Mutations in a minibinder against a universal stress protein from Bacillota

Target, the universal stress protein or one domain of it: MKKVLLPIDGTRRSLQTVDWLKDNYKPDEVEITMFMVTDSVGEMELKAKYTSAQEYMMSVMKHSSDDELVDLGYKVDYETAYGNPGEEIVKYAKKEKFDAIIMTKSTKDGWFSTIGSVTTYCVKYADTVVMIIPEKHS

Starting binder, 64 residues: EKKKKIPGIPVSFDYDEENPPFPNKVIITFEDDISEEQLKRGVELAKLLLNGDFEEVEKKFLKK

Modelled complex:
Amino acid sequence: MKKVLLPIDGTRRSLQTVDWLKDNYKPDEVEITMFMVTDSVGEMELKAKYTSAQEYMMSVMKHSSDDELVDLGYKVDYETAYGNPGEEIVKYAKKEKFDAIIMTKSTKDGWFSTIGSVTTYCVKYADTVVMIIPEKHS
Amino acid sequence: EKKKKIPGIPVSFDYDEENPPFPNKVIITFEDDISEEQLKRGVELAKLLLNGDFEEVEKKFLKK
């Protein structure tokens, strides 16, 4: 059983890690934590129907694909943080002793050969395995 | 830039050259737009790397 951290930023591209896990790992092989970080308090004000940025981020992660994962038997946890995404991901993975961080090259559409700044940071500074999954381009 | 790539396997991996021969860090990078057969082999390699079974990686994927 491996603990895997899935950084999620609300984009569809970042959620490909969920689909990849469903296709390639059985529920008894991995424990999944979806992890969303924001560095902006202003986004909370734009999303006034939630009482906090944490509540908003939890909603985003749960609505994205978690019902299917749970129905298939995966253990899924949801966590949030405030701060710089790369720093918070690496810190959380070390603190909670994750086996791997699984992510895409980038979250920007149309930049399939470019590694994003969050991914670059994790590759450089994480103490865990960092897995960059294959992506489908649209 | 310390990526290692195995011919015919759609996965590359890297280790911190500051800590040979067994890395403190493993980076597994899948290629995009790969076939199902290539993906299956790549997933096998990635699972061994995640488990830290570097002897099996060497045996199955590096000694051809």

The site centres on a target strand running from V129 to I133. The binder's third strand pairs with it, forming backbone hydrogen bonds from binder V26, I28 and F30 to target V130 and I132. Alongside, the binder's first helix lies against target N24, Y25, E29, K2 and D99, while binder D32, in a loop, reaches target K105, E135 and H137.

All structures and effects on binding described here come from computational prediction, and none from laboratory measurement. Every mutation is in the binder, and each variant is built on and compared with the parent sequence, meaning the best design up to that point.

1. With I28L, predicted affinity decreases. Binder I28 sits in the middle of the pairing strand, with its backbone bonded to target V130 and I132 and its side chain against V129 and M131. The leucine variant cannot be placed reliably on the target. Isoleucine branches at the β-carbon, which favors strand geometry, so its isomer may support the pairing less well. The mutation is dropped.

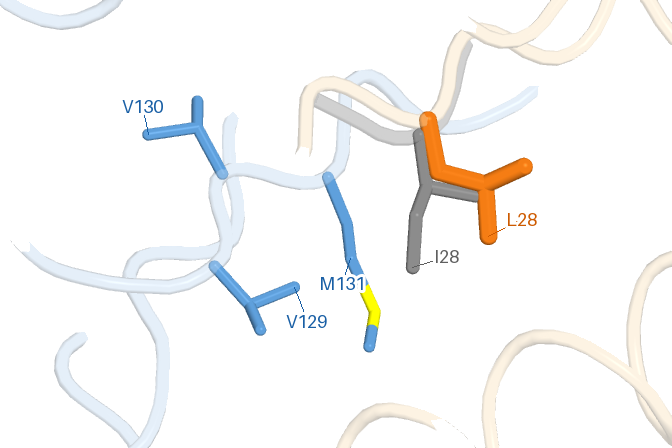
Binder mutation I28L beside target V129, V130 and M131, with the old side chain in gray, the new one in orange and target residues in blue. These views use one predicted model apiece and draw its polar contacts as dashes; the text follows the consensus of the predictions, so the two can differ.

2. With L39M, predicted affinity increases. In the binder's first helix, L39 only grazes target W20 and P134, whereas methionine rests against both. Its longer, flexible side chain probably reaches these rings more easily, and sulfur interacts well with aromatic faces. Binder D33 also gains a backbone hydrogen bond with target E135. This variant becomes the parent sequence.

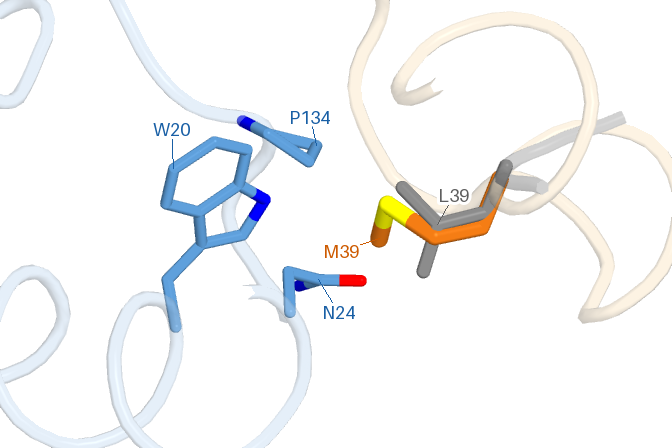
Binder mutation L39M with target W20, N24 and P134.

3. I6V improves the modelled interface. Position 6 lies in the binder's first strand, and neither residue makes lasting contact with the target, so any effect is presumably indirect. Binder V43 now meets target W20, A46 meets M131, and the L50 backbone bonds to K2. Meanwhile binder F30 loses target M131, and D32 loses K105 and E135. The helix may settle slightly differently. I6V joins L39M in the parent sequence.

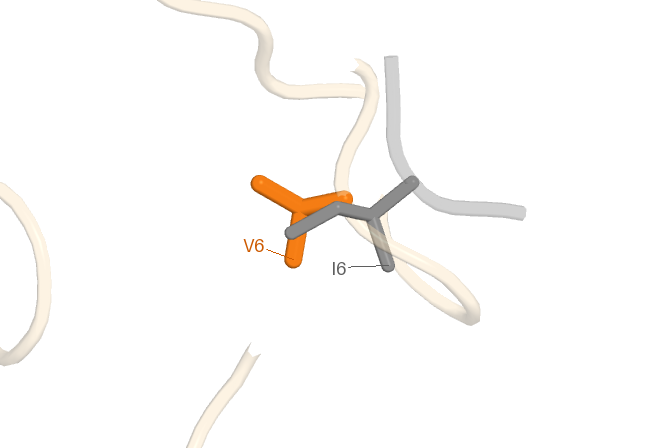
Binder mutation I6V, with no target residue near enough to be drawn.

4. A46H causes a large decrease in predicted affinity. Binder A46 points from the helix toward target M131, and with histidine there the model finds no dependable binding arrangement. An imidazole ring is probably too bulky for a space that a methyl group occupies. The parent sequence is kept.

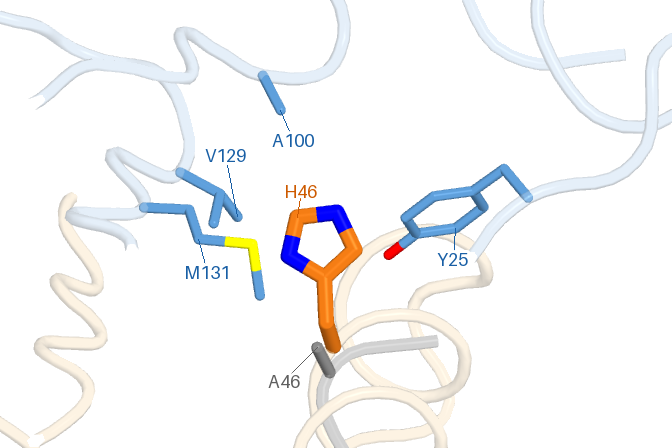
Binder mutation A46H with target Y25, A100, V129 and M131.

5. The modelled interface deteriorates with A46V. Valine keeps the contact with target M131, and binder F30 regains its own, but the backbone hydrogen bond between binder N24 and target V129 disappears. The smaller penalty than for histidine fits a tight space, and valine is also a poorer helix former than alanine. A46 stays.

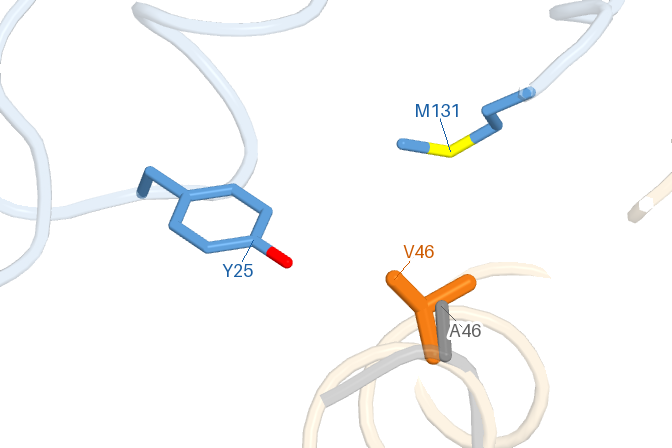
Binder mutation A46V with target Y25 and M131.

6. Predicted affinity decreases sharply with I27F. On the pairing strand, phenylalanine touches target V123 and V130 just as isoleucine does. Binder T29 gains contact with target I132, and D32 with K105 and H137, while hydrogen bonds from binder N24 to target V129 and binder N51 to target K2 are lost. These exchanges do not readily explain so large a drop, though the rigid ring may fit less well. I27 is retained.

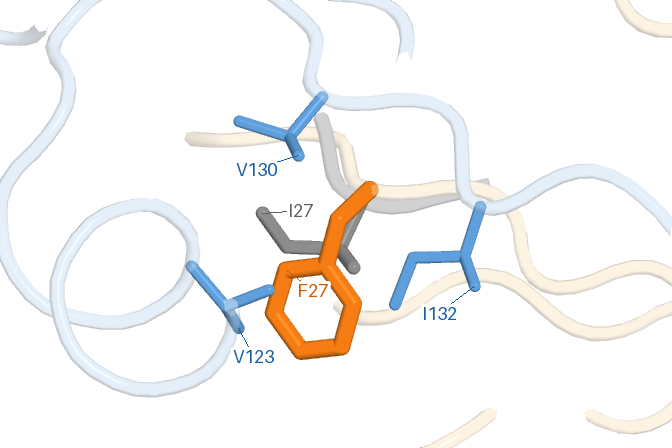
Binder mutation I27F with target V123, V130 and I132.

7. V43L makes the modelled interface deteriorate severely. Binder V43 sits where the helix crosses target W20 and N24, and the leucine variant yields no trustworthy complex. Leucine ordinarily suits a helix, so the likelier problem is its extra reach, which could push the helix off the target. The mutation is discarded.

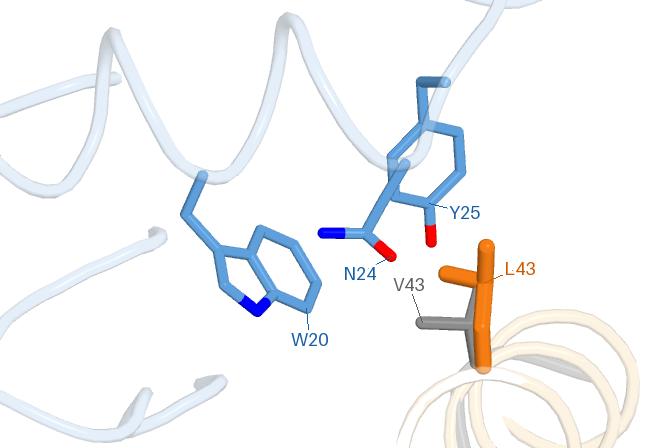
Binder mutation V43L with target W20, N24 and Y25.

8. Together, I28L and E31P bring a large decrease in predicted affinity. The pair alters the centre of the pairing strand and the loop just beyond it, where binder E31 only brushes target P134. The binder's position becomes uncertain. Proline restricts the backbone and removes an amide hydrogen, but I28L has already been unfavorable alone, so the share due to E31P is unknown. Neither is kept.

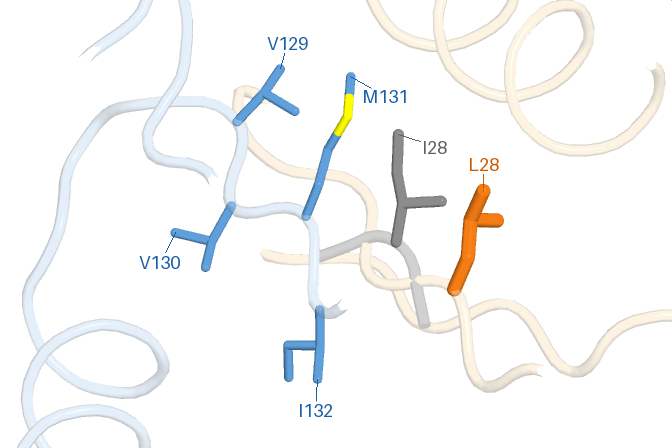
Binder mutation I28L, with the variant overlaid on the earlier design's pose, beside target V129, V130, M131 and I132.

9. T29Y leaves predicted affinity essentially unchanged. On the pairing strand, binder T29 makes only marginal contact with target I132, and tyrosine lies against it more fully. Binder D32 recovers its salt bridge with target K105, while binder N24 loses its backbone bond to target V129. The position seems to have room for a ring without profiting from it. The parent sequence stands.

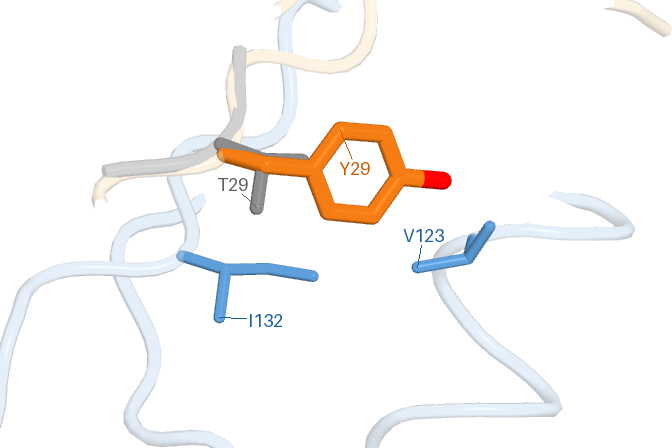
Binder mutation T29Y with target V123 and I132.

10. With K47M, the modelled interface deteriorates greatly. From the helix, binder K47 lies along target Y25, donates a hydrogen bond to the backbone of target N24 and forms a salt bridge with target E29. The methionine variant has no well-defined placement. Methionine can mimic lysine's hydrocarbon stem but not its charged tip, which suggests that the polar interactions matter. K47 stays.

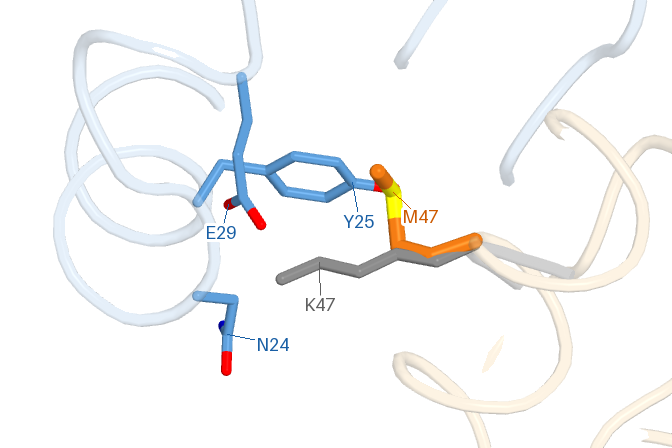
Binder mutation K47M, with the variant overlaid on the earlier design's pose, beside target N24, Y25 and E29.

11. Predicted affinity decreases steeply when I28Y is combined with L50F. In the parent sequence, binder I28 and L50 both touch target V129 and M131, and L50 also meets K2 and D99. No credible complex emerges with the aromatic pair. Two rings may overcrowd this shared surface, although their effects cannot be separated. Both are dropped.

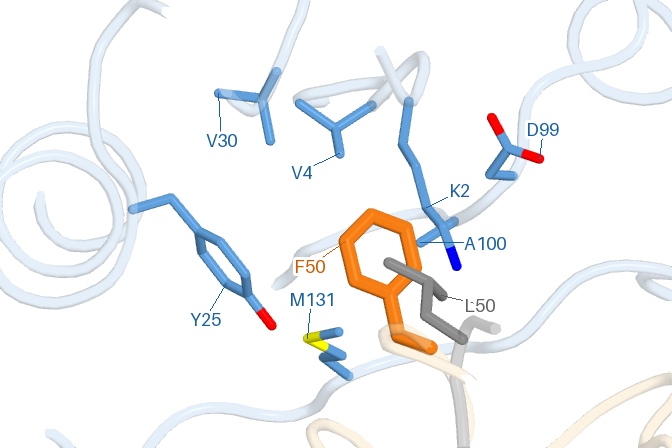
Binder mutation L50F with target K2, V4, Y25, V30, D99, A100 and M131.

12. K25R makes no appreciable difference to the modelled interface. At the start of the pairing strand, binder K25 hydrogen-bonds to the backbone of target V123, K124 and A126, where a target helix ends. Arginine keeps these bonds and leans on target D127 instead of A126. Either cationic group appears able to cap the exposed carbonyls. The parent sequence keeps lysine.

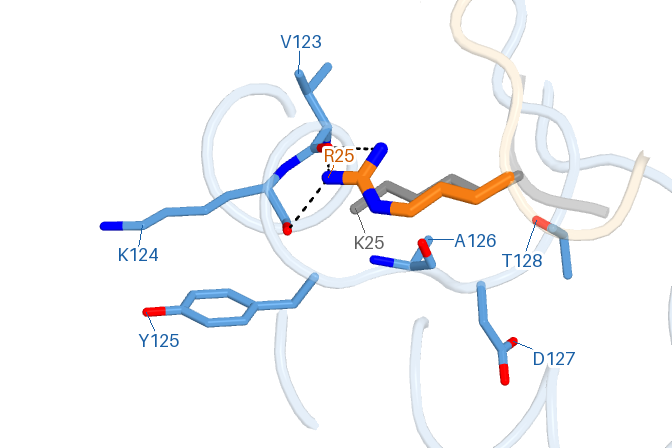
Binder mutation K25R with target V123, K124, Y125, A126, D127 and T128.

13. I28L, now alone on the parent sequence carrying I6V and L39M, gives a large decrease in predicted affinity. The strand pairing and the contacts of binder I28 with target V129 and M131 again give way to an uncertain placement. Leucine alone is therefore enough for a loss like that of variant 8, without the proline. I28 is retained.

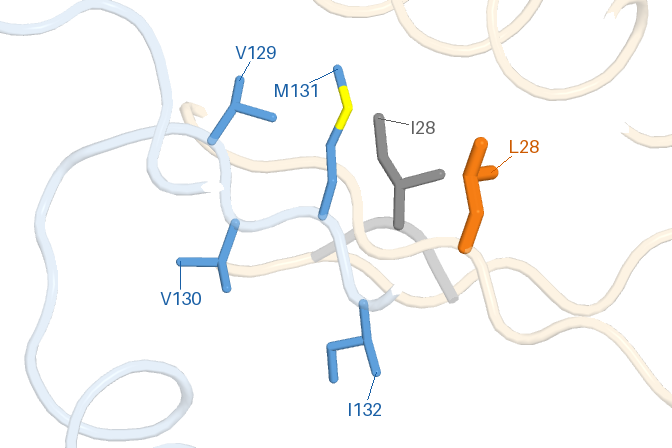
Binder mutation I28L, with the variant overlaid on the earlier design's pose, beside target V129, V130, M131 and I132.

14. The modelled interface deteriorates drastically with L50K. Binder L50, in the helix, covers target V129 and M131 next to K2 and D99, and with lysine the model cannot settle on a bound position. Although target D99 offers a potential partner, a positive charge on this partly hydrophobic patch, close to target K2, probably costs more than it returns. The mutation is rejected.

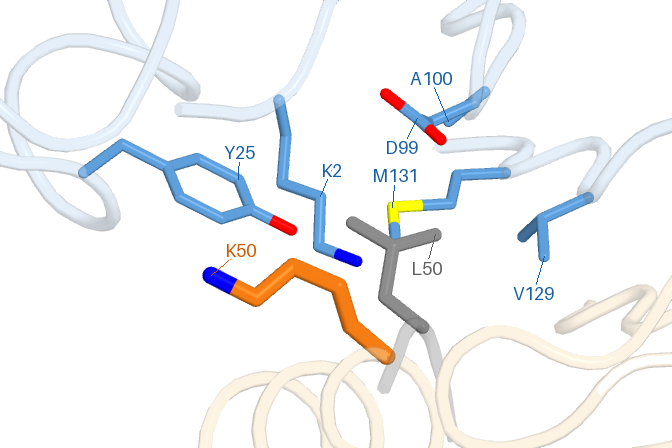
Binder mutation L50K with target K2, Y25, D99, A100, V129 and M131.

15. With E1M and A46S together, predicted affinity increases. Binder position 1 has no persistent target contact as either residue. At position 46, serine keeps the contact with target M131 and adds a hydrogen bond to target Y25, while binder N51 loses its bond to target K2. A hydroxyl small enough for the space is a plausible source of the gain, but neither mutation is tested alone. Both enter the parent sequence.

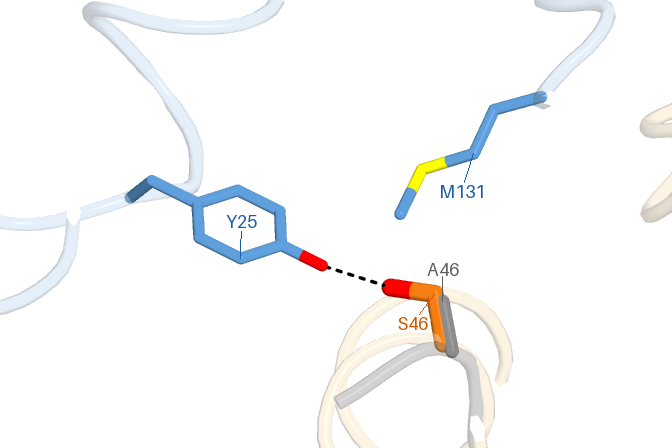
Binder mutation A46S with target Y25 and M131.

16. T29Y with M39Q decreases predicted affinity. Binder Y29 again lies against target I132, but Q39 only skims target W20, N24 and P134, where methionine sits firmly on W20 and P134. Binder D32 takes over the salt bridge to target K105 from E31 and meets E135, F30 gains M131, and the binder N24 bond to target V129 is lost. Since T29Y was neutral on an earlier parent sequence, the polar glutamine is the likelier cause, though it is not isolated. Neither is kept.

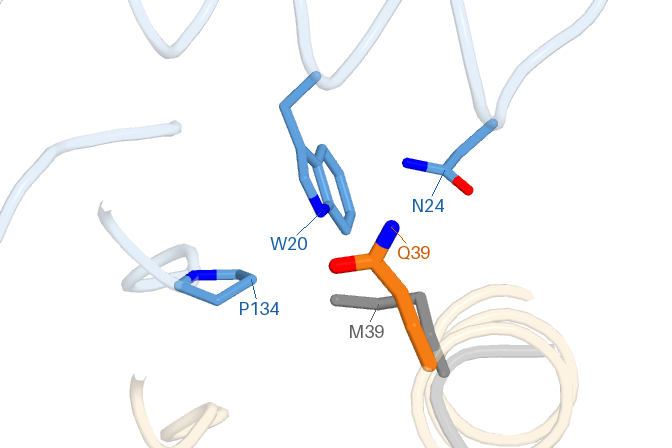
Binder mutation M39Q with target W20, N24 and P134.

17. The modelled interface deteriorates when M39Q is paired with L50F. Binder Q39 touches target W20 and hydrogen-bonds to target N24, but leaves P134. Binder F50 keeps target K2 and V129, gives up D99 and spreads onto Y25, A100 and M131. Among other shifts, binder S46 loses target M131, E31 loses K105, and binder N24 loses V129. The broader footprint brings no benefit, perhaps because the ring displaces the helix, but either mutation could be responsible. The parent sequence is unchanged.

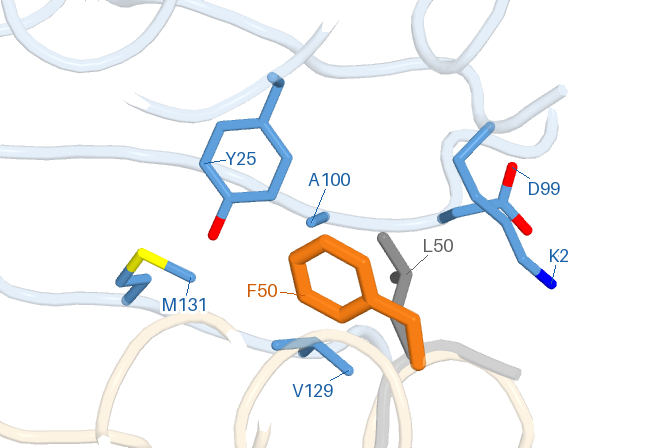
Binder mutation L50F with target K2, Y25, D99, A100, V129 and M131.

18. Predicted affinity holds about level with N24H. Binder N24, in the loop before the pairing strand, makes a backbone hydrogen bond with target V129. Histidine lacks this bond and only lightly contacts target D127 and T128. The bond thus seems dispensable, and its loss is unlikely by itself to explain the declines in other variants. Asparagine stays.

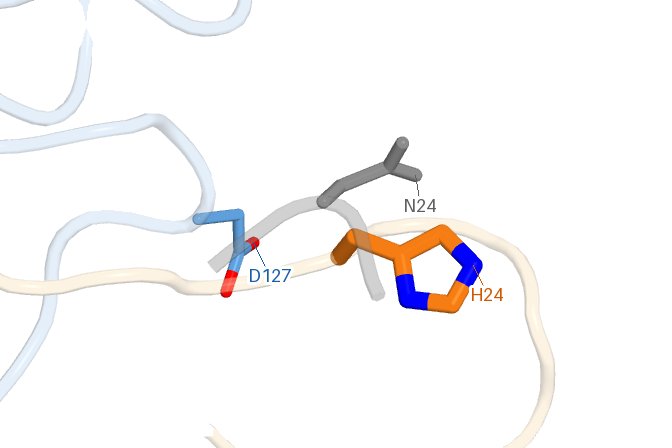
Binder mutation N24H with target D127.

19. On the parent sequence that includes E1M and A46S, I28L decreases predicted affinity. This time the complex is well defined, with binder L28 keeping the backbone bonds to target V130 and I132 and the contact with M131. Its side chain no longer touches target V129, and the binder N24 bond to that residue also goes. Isoleucine's shape evidently suits this spot better, in keeping with the earlier leucine variants. The mutation is dropped.

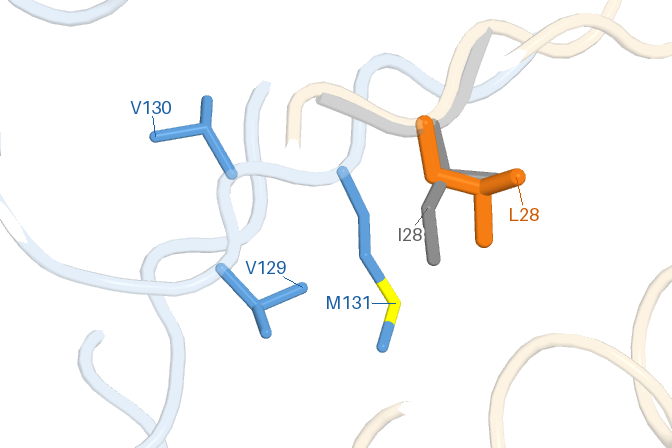
Binder mutation I28L with target V129, V130 and M131.

The best design overall is variant 15, which carries E1M, I6V, L39M and A46S. Its predicted affinity is far higher than that of the starting binder, and its interface is modelled with confidence.

Final binder: MKKKKVPGIPVSFDYDEENPPFPNKVIITFEDDISEEQMKRGVELSKLLLNGDFEEVEKKFLKK

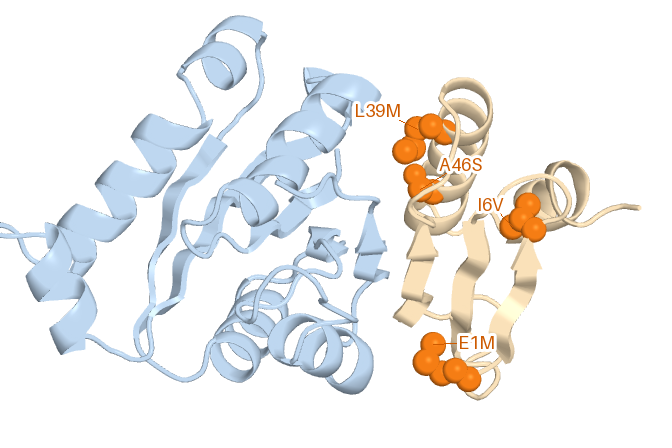
The final complex, with the target in pale blue, the binder in pale orange and the side chains that differ from the start as orange spheres.

For this target, the predictions favor a binder strand paired with V130 and I132 and backed by a closely fitted helix. On the strand, they favor isoleucine at binder 27, against target V123 and V130, and at 28, against V129 and M131. Binder F30 covers target W20, I133 and P134 in the final model, but is never varied. Lysine or arginine serves at binder 25 to cap the target helix, while binder 24 and 29 tolerate the substitutions tried.

On the helix, the predictions favor methionine at binder 39 for target W20 and P134, compact valine at 43, and a small residue at 46, where serine can also bond to target Y25. They favor lysine at binder 47 for the target N24 backbone and E29, and leucine at 50 for the patch around target V129. Away from the interface, valine is preferred to isoleucine at binder 6.

The changes they argue against are leucine at binder 28 or 43, phenylalanine at 27, valine or histidine at 46, loss of the charge at 47 and addition of one at 50. Glutamine at 39, tyrosine at 28, proline at 31 and phenylalanine at 50 appear only in unfavorable pairs, so the case against each is weaker.